The target was methionyl-tRNA formyltransferase from Campylobacterales.

Target sequence: MKNIVFMGTPSYASKILEEIYKAKFNILAIYTQPDKPVGRSQALTPPDVKKLAIDLGLNDIVYQPKSLKESGVKEHIKSLNPDIIIVAAYGQILPREILDIAPCVNLHASILPAYRGASPIQSAILDKNNLSGVTAMAMNEGLDSGDILAFSILDITNMNSYELFDKFSIMAANLTIKILNEYENINPIKQFDALSSKCKKIKKDDGLVDFSVDSASQIWIKFLAYYGWPGIFTKNGIKILDIEVANLNGGIGEILSINDNGFVVGVNNGSILIKTLQAAGKKSVDAKSYLNGKRLGVGDRVYL

Starting binder sequence: MKKKEKKKLKKLKKKLKKVKKWAEENDDYSLKTILKIQMLKQGIFQFENGDYNFPDFEMSKNDDGEVIIILVKN

In silico complex, binder last:
């Protein structure tokens, strides 16, 4: 039975920790980021991994250093003598001193060497990939560039990032259990750097769409990639909450059809069916009701 | 390329032909079959370009459409 140190912070990592616990591995310590102010109240809120650890009765082995370089951290982890360190979306760089204590396996949410970095799920969608998944990787000092142990791969066609975040957490959990059970039989391969790509942290303004510039296909891909956060929105602050690609042609901003599901509007190349939208500072509304409020019909131009 | 690497390359090519033939005859282009073909092609490509460090692999598929590939010792 392997002795494990776990490092992770969001709900993605919680799914992995939960399966490690259910499989009855010996969890020596749980490292997660400090509690953060959240929401209107700015109440200090534990990260999802800590919430799970409390629910499992493991709060006594939760550690939340501001930095892994703090005095005592490497000594503590070393004293535990772990067989393996499992890392998943922890949010801190592992210094050499910790990497040298035991094998560190990271569960990265792309098919490495593609999409090293902060936004692998969104980036695979944005590039219109039909396949993506989770890579179990032996960590080194480089950015997501260590040797590959295993993959879990899924057809992601027409899935949004919110769905994939949940699905990949389950896949990462299953992959982790297989790695823990089969570790001694694994023969890792080096990543081929020439095939690598990088991805940056997603920013709020990445969700901006412009019907005069973006095609229906481009708006659809942004809708999928930015689902949940930041969403897609116009320069006028109108959030577009639900769409489909449509098959009508017309002018940019022209209302081409109205039906029970919403209205079809022309864009730079093609058209989209808008189902739900939300004006700044207002509640979301179905798109047909929005048009009724604006007294707009087929042939009119909507300024979103 | 040494005799050992040539033999392994020949095995990979034979296995690729066999999987492709089976897929065509059974109209099986499931994700697992496609990935098996891609893994074998990758191994062949690496051997032909002087990289002989391509491990064996194990594949499984679950009910959710996920395919797991574990890189294993020969």
């Amino acid at each position: 039975m392997k002795n494990i140190v776990f490092m992770g912070t969001p709900s993605y990592a919680s799914k992995i920790l939960e399966e490690i616990y259910k499989a009855k591995f010996n969890i020596l310590a749980i490292y997660t980021q400090p509690d953060k102010p959240v929401g209107r109240s700015q109440a200090l809120t534990p990260p999802d991994v800590k919430k799970l650890a409390i629910d499992l009765g493991l709060n006594d082995i939760v550690y939340q250093p501001k930095s892994l370089k703090e005095s005592g951290v490497k000594e503590h982890i070393k004293s535990l003598n772990p067989d393996i360190i499992i890392v998943a979306a922890y949010g801190q760089i592992l210094p050499r001193e910790i990497l040298d204590i035991a094998p560190c396996v990271n569960l990265h949410a792309s098919i490495l060497p593609a999409y090293r970095g902060a936004s692998p799920i969104q980036s695979a969608i944005l590039d219109k990939n039909n396949l993506s998944g989770v890579t179990a990787m032996a960590m080194n000092e480089g950015l997501d560039s260590g040797d590959i142990l295993a993959f879990s791969i899924l057809d992601i066609t027409n899935m949004n990032s919110y769905e994939l975040f949940d699905k990949f957490s389950i896949m990462a959990a299953n992959l982790t259990i297989k790695i823990l059970n089969e570790y001694e039989n694994i023969n890792p391969i080096k990543q081929f750097d020439a095939l690598s790509s990088k991805c940056k942290k997603i920013k709020k303004d990445d969700g901006l769409v412009d019907f005069s510039v973006d095609s229906a296909s481009q708006i659809w891909i942004k809708f999928l990639a930015y689902y949940g956060w930041p969403g897609i929105f116009t320069k006028n602050g109108i959030k577009i909450l639900d769409i489909e690609v449509a098959n009508l042609n017309g002018g940019i901003g022209e209302i081409l059809s109205i039906n029970d599901n919403g209205f079809v509007v022309g864009v730079n190349n093609g058209s989209i069916l808008i189902k739900t939208l939300q004006a700044a500072g207002k509640k979301s509304v179905d798109a047909k009701s929005y048009l009724n409020g604006k007294r707009l019909g087929v042939g009119d131009r909507v300024y979103l | 390329m040494k005799k050992k690497e040539k033999k392994k390359l020949k095995k990979l090519k034979k296995k690729l032909k066999k999987v492709k033939k089976w897929a065509e005859e059974n109209d099986d282009y499931s994700l697992k079959t496609i990935l098996k073909i891609q893994m074998l092609k990758q191994g062949i490509f690496q051997f032909e370009n002087g990289d002989y460090n391509f491990p064996d692999f194990e594949m499984s598929k679950n009910d959710d459409g996920e395919v797991i590939i574990i890189l294993v010792k020969n």

All structures and changes in binding described here were computed predictions, not laboratory measurements.

## Design 1: V67F and I70Y

In a phrase, predicted binding with V67F and I70Y was far worse, so the starting design was kept. Both edits lay in the binder's second strand, which paired with a target strand. F67 kept the backbone hydrogen bond to target I153 but added no packing. Y70 still touched target K178, hydrogen-bonded to its backbone, and traded I186 for A150 and E182. Bulky rings may have fitted poorly here, but neither edit was isolated.

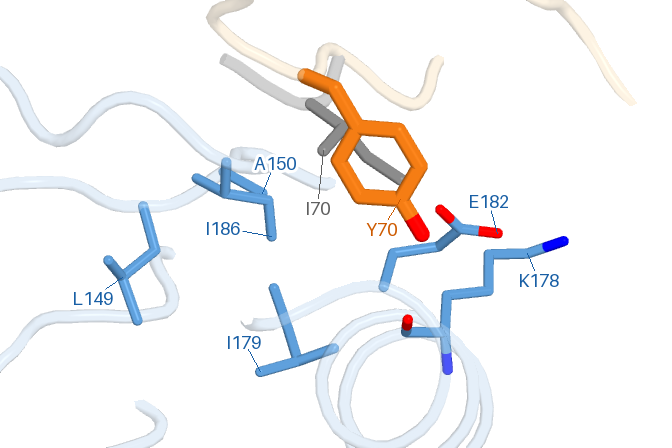
I70Y is shown near target A150, K178, E182 and I186, with the old side chain gray, the new one orange and target residues blue. In every panel, a dashed line is a polar contact in that particular model; only those that persist from model to model count as bonds in the text.

## Design 2: V19A, I68T and L71F

Consider V19A, I68T and L71F, which helped predicted binding and gave the new best design so far. Position 19, in the first helix, made no lasting target contact, and T68 rested against target K178 as isoleucine had. On the same strand, F71 kept the backbone hydrogen bonds to target L149 and N187, while its side chain exchanged L149 for F151 and still met I148 and I189. An aromatic ring in this hydrophobic patch was a plausible, though unisolated, source of the gain. Binder E66 also gained a salt bridge to target K167.

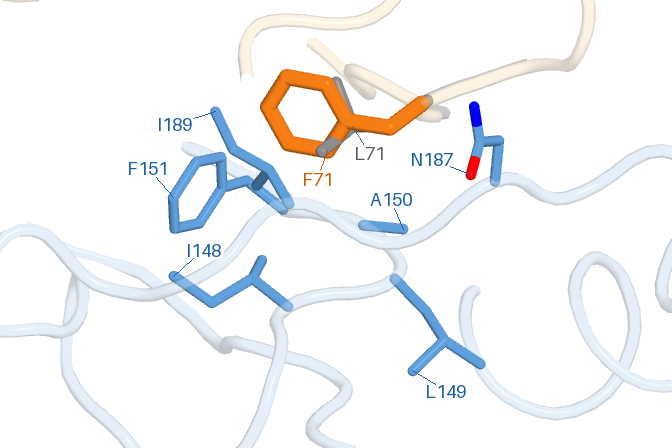
L71F is shown among target I148, L149, F151 and I189.

## Design 3: D51N and F71M

D51N and F71M seemed to leave predicted affinity intact and were not carried forward. Loop position 51 lost only a glancing contact with target F192. M71 kept both backbone hydrogen bonds and lay against target L149, F151 and I189, suggesting that a flexible hydrophobic chain could stand in for the ring.

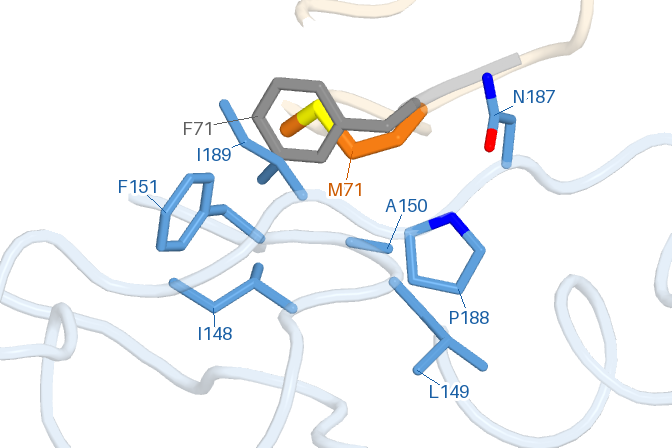
F71M is shown with target L149, F151 and I189.

## Design 4: F45Y, F54M and E66K

Against the best design so far, the variant with F45Y, F54M and E66K had far lower predicted affinity and was discarded. Y45, in the second helix, still met target F192, but loop residue M54 only grazed I189. On the strand, K66 lost the salt bridge to target K167, and binder D64 lost its own as well. Repulsion between the lysines was a likely contributor.

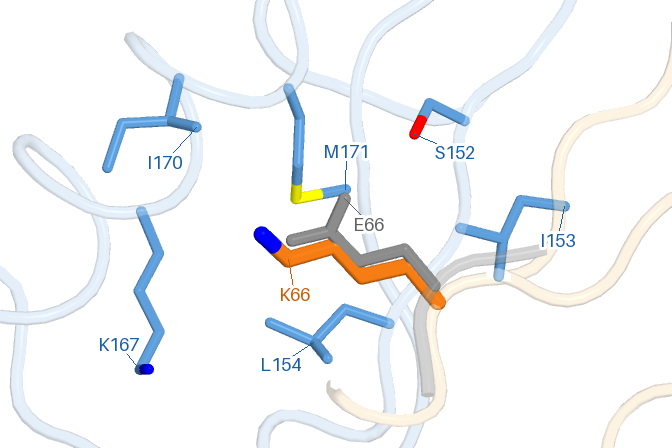
E66K is shown beside target K167 and M171.

## Design 5: Q46E, D51W and F71I

After Q46E, D51W and F71I, predicted affinity was lower, and the edits were dropped. E46 stayed against target F192, and W51 reached K190 and F192. I71 preserved the backbone hydrogen bonds but lost target I148 and F151, while binder F54, P55 and I70 also lost contacts. Isoleucine, branched near the backbone, may have lacked the reach of phenylalanine or methionine.

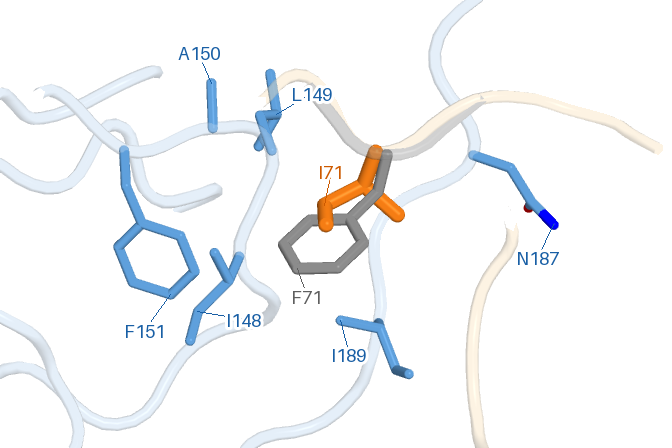
F71I is shown with target I148, L149, F151 and I189.

## Design 6: F45R, Q46M and F71E

For this binder, F45R, Q46M and F71E greatly hindered predicted binding and were rejected. Previously, F45 and Q46 had touched target F192, and F71 had occupied the hydrophobic patch. The edited binder could not be placed reliably, so its contacts were unknown. The cost of burying a charge at position 71 was one possible explanation.

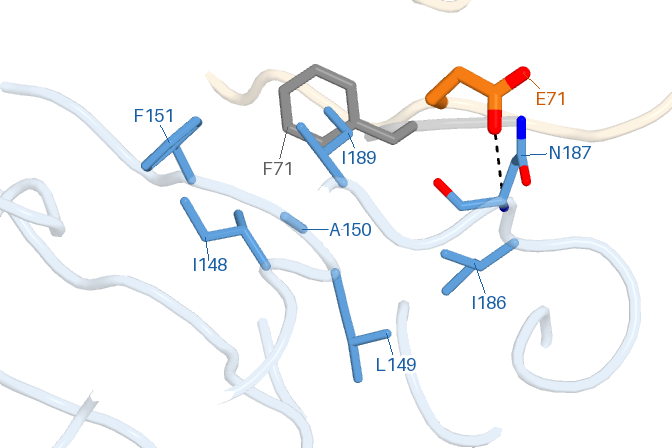
F71E is shown with target I148, F151 and I189.

## Design 7: N53Q and F71K

Summed up briefly, predicted binding with N53Q and F71K was much worse, and neither edit was kept. Loop position 53 brushed target I189 and K190 both before and after. K71 lost target I148 and F151, along with the backbone hydrogen bond to L149. Taken with design 6, this suggested that the patch accepted neither charge.

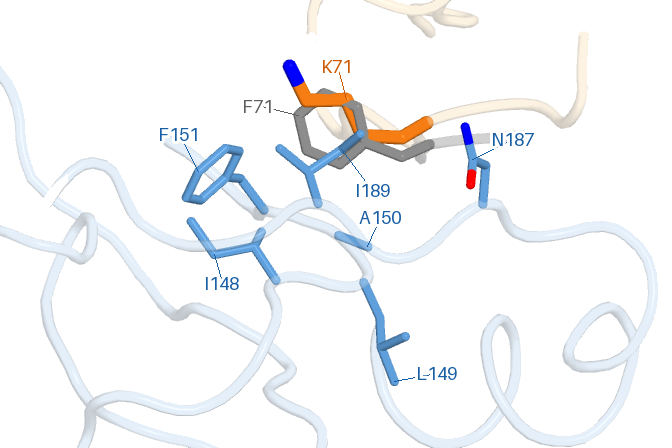
F71K is shown near target L149, F151, N187 and I189.

## Design 8: K18E, D51E and N53D

Next came K18E, D51E and N53D, which hardly changed predicted binding and were not retained. Position 18 had no stable target contact, and D53 only skimmed target I189. The longer E51 made fuller contact with target F192, with no evident benefit.

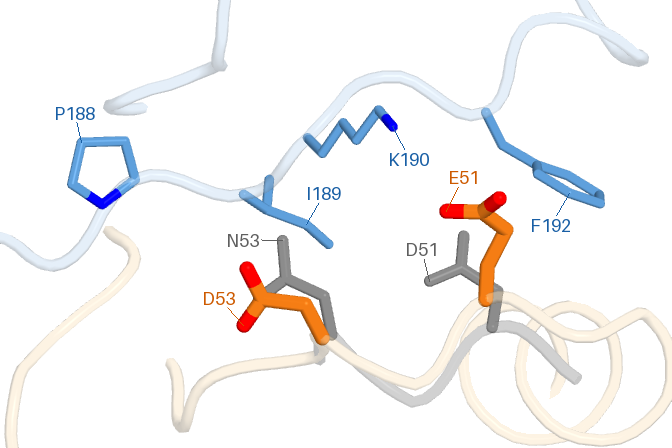
D51E and N53D are shown near target I189, K190 and F192.

## Design 9: F45R, D51E and E66M

F45R, D51E and E66M appeared to preserve modelled affinity, so design 2 remained the best design so far. R45 met target F192 more lightly than phenylalanine had, while E51 again leaned on it. M66 kept contact with target M171 but gave up the salt bridge to K167. That bridge thus seemed dispensable while binder D64 kept its own, which fitted charge repulsion as a cause in design 4.

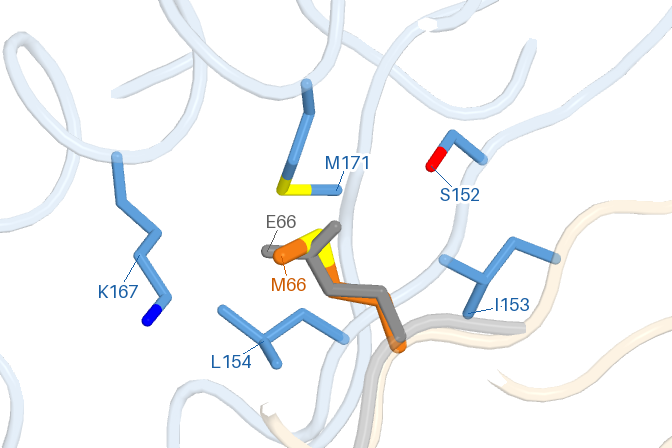
E66M is shown beside target K167 and M171.

## Design 10: Q46M, V72R and K73E

The variant with Q46M, V72R and K73E had predicted affinity similar to the best design so far and was set aside. M46 lost contact with target F192. Just past the strand, R72 gained a salt bridge to target E182 but approached the positive K178. E73 kept the backbone hydrogen bond to target N185 but lost lysine's bond to the E184 backbone. Gains and losses may have cancelled.

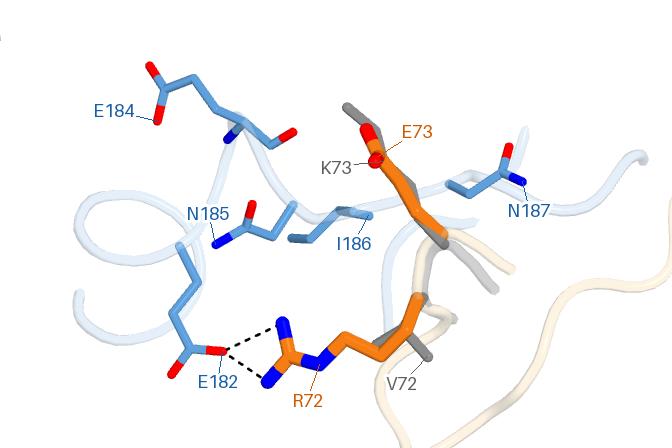
V72R and K73E are shown with target E182, E184, N185 and N187.

## Design 11: Q38K and Q46Y

After Q38K and Q46Y, both in the second helix, predicted affinity was higher, and this became the best design so far. Position 38 lost a faint contact with target L131. Whereas Q46 had met only target F192, Y46 also lay against I189 and hydrogen-bonded to the K190 backbone. Binder F45, N49 and D51 gained contacts nearby. Tyrosine's combination of ring and hydroxyl probably suited this target loop, although Q46Y was not tested alone.

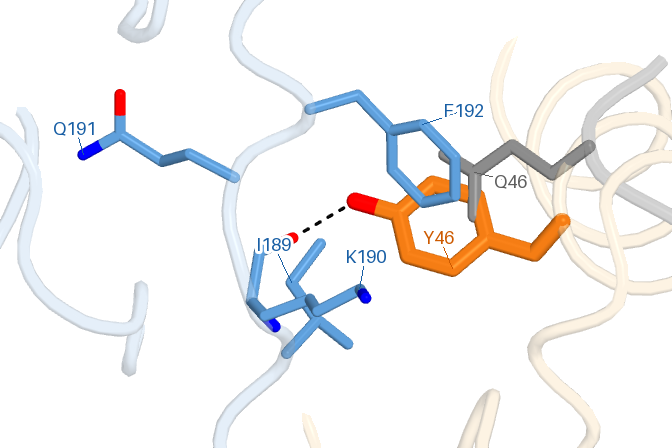
Q46Y is shown with target I189, K190 and F192.

## Design 12: K15Q, K18E and F45L

For this binder, K15Q, K18E and F45L were predicted to be binding-neutral and were not adopted. The two first-helix positions made no lasting target contact. L45 held target F192 but lost L195, suggesting that a ring was unnecessary at this position.

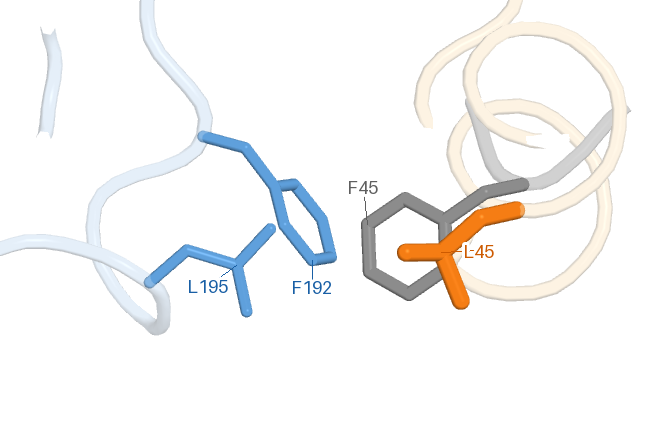
F45L is shown beside target F192 and L195.

## Design 13: S30G, L31T and D51I

In a word, the predicted effect of S30G, L31T and D51I was neutral, and none was kept. Loop position 30 stayed off the interface. In the second helix, T31 gave up leucine's close contact with target L131 and L154, though binder L35 gained L131. I51 traded a salt bridge with target K190 for packing against F192. The new contacts may have offset the losses.

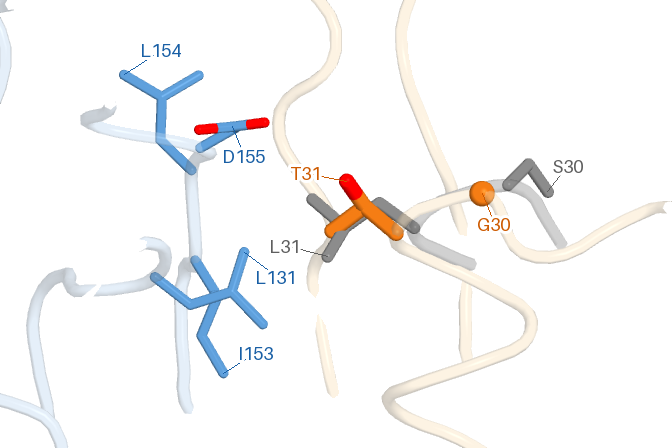
S30G and L31T are shown near target L131, L154 and D155.

## Design 14: L31G, V67L and V72D

Take L31G, V67L and V72D, which badly hurt predicted binding and were discarded. G31 lost target L154 and scarcely reached L131, L67 kept its backbone hydrogen bond to I153, and D72 remained peripheral. Binder I70 also lost target A150. Glycine may have loosened the helix as well as removing packing, but the edits could not be separated.

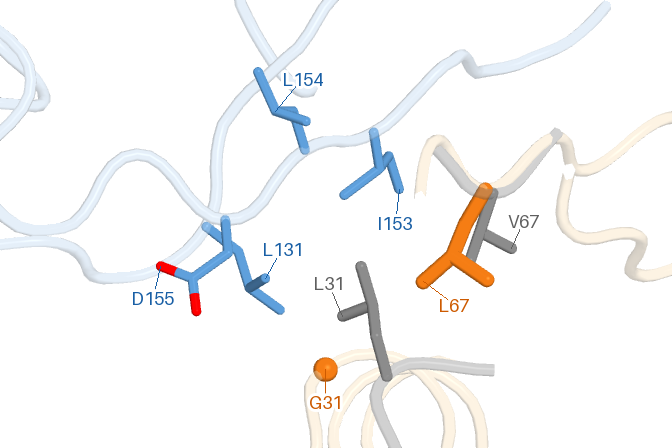
L31G and V67L are shown with target L131, I153 and L154.

## What the predictions favored

The best design overall was design 11, which carried V19A, Q38K, Q46Y, I68T and L71F. It had a confidently modelled interface and was predicted to bind better than the start.

Final binder sequence: MKKKEKKKLKKLKKKLKKAKKWAEENDDYSLKTILKIKMLKQGIFYFENGDYNFPDFEMSKNDDGEVTIIFVKN

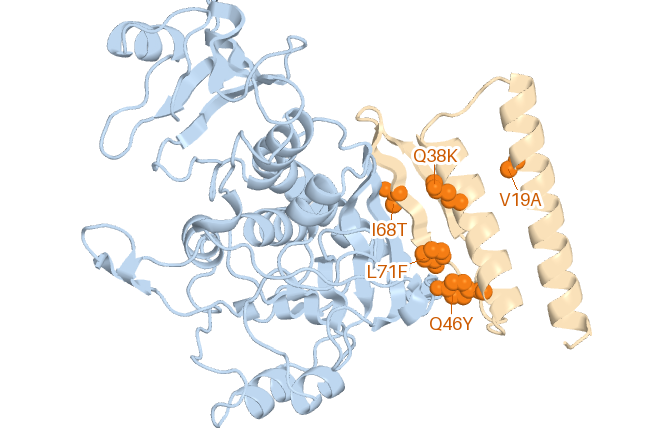
The whole final complex is shown with the target pale blue, the binder pale orange and side chains that differ from the start as orange spheres.

The predictions favored a binder strand paired through the backbone at positions 67, 69 and 71 with target I153, F151 and L149. Binder position 71 did best with phenylalanine or methionine, hydrophobic side chains that reached target F151. Tyrosine was favored at 46, against target I189 and F192, as was at least one acidic side chain near target K167, supplied by binder D64 and E66. Binder positions 45 and 51 tolerated varied chemistry.

Designs fared worse with a charge or isoleucine at 71, lysine at 66, larger side chains at 67 or 70, or glycine at 31. Each of these came with other edits, so they are choices to avoid provisionally rather than proven causes.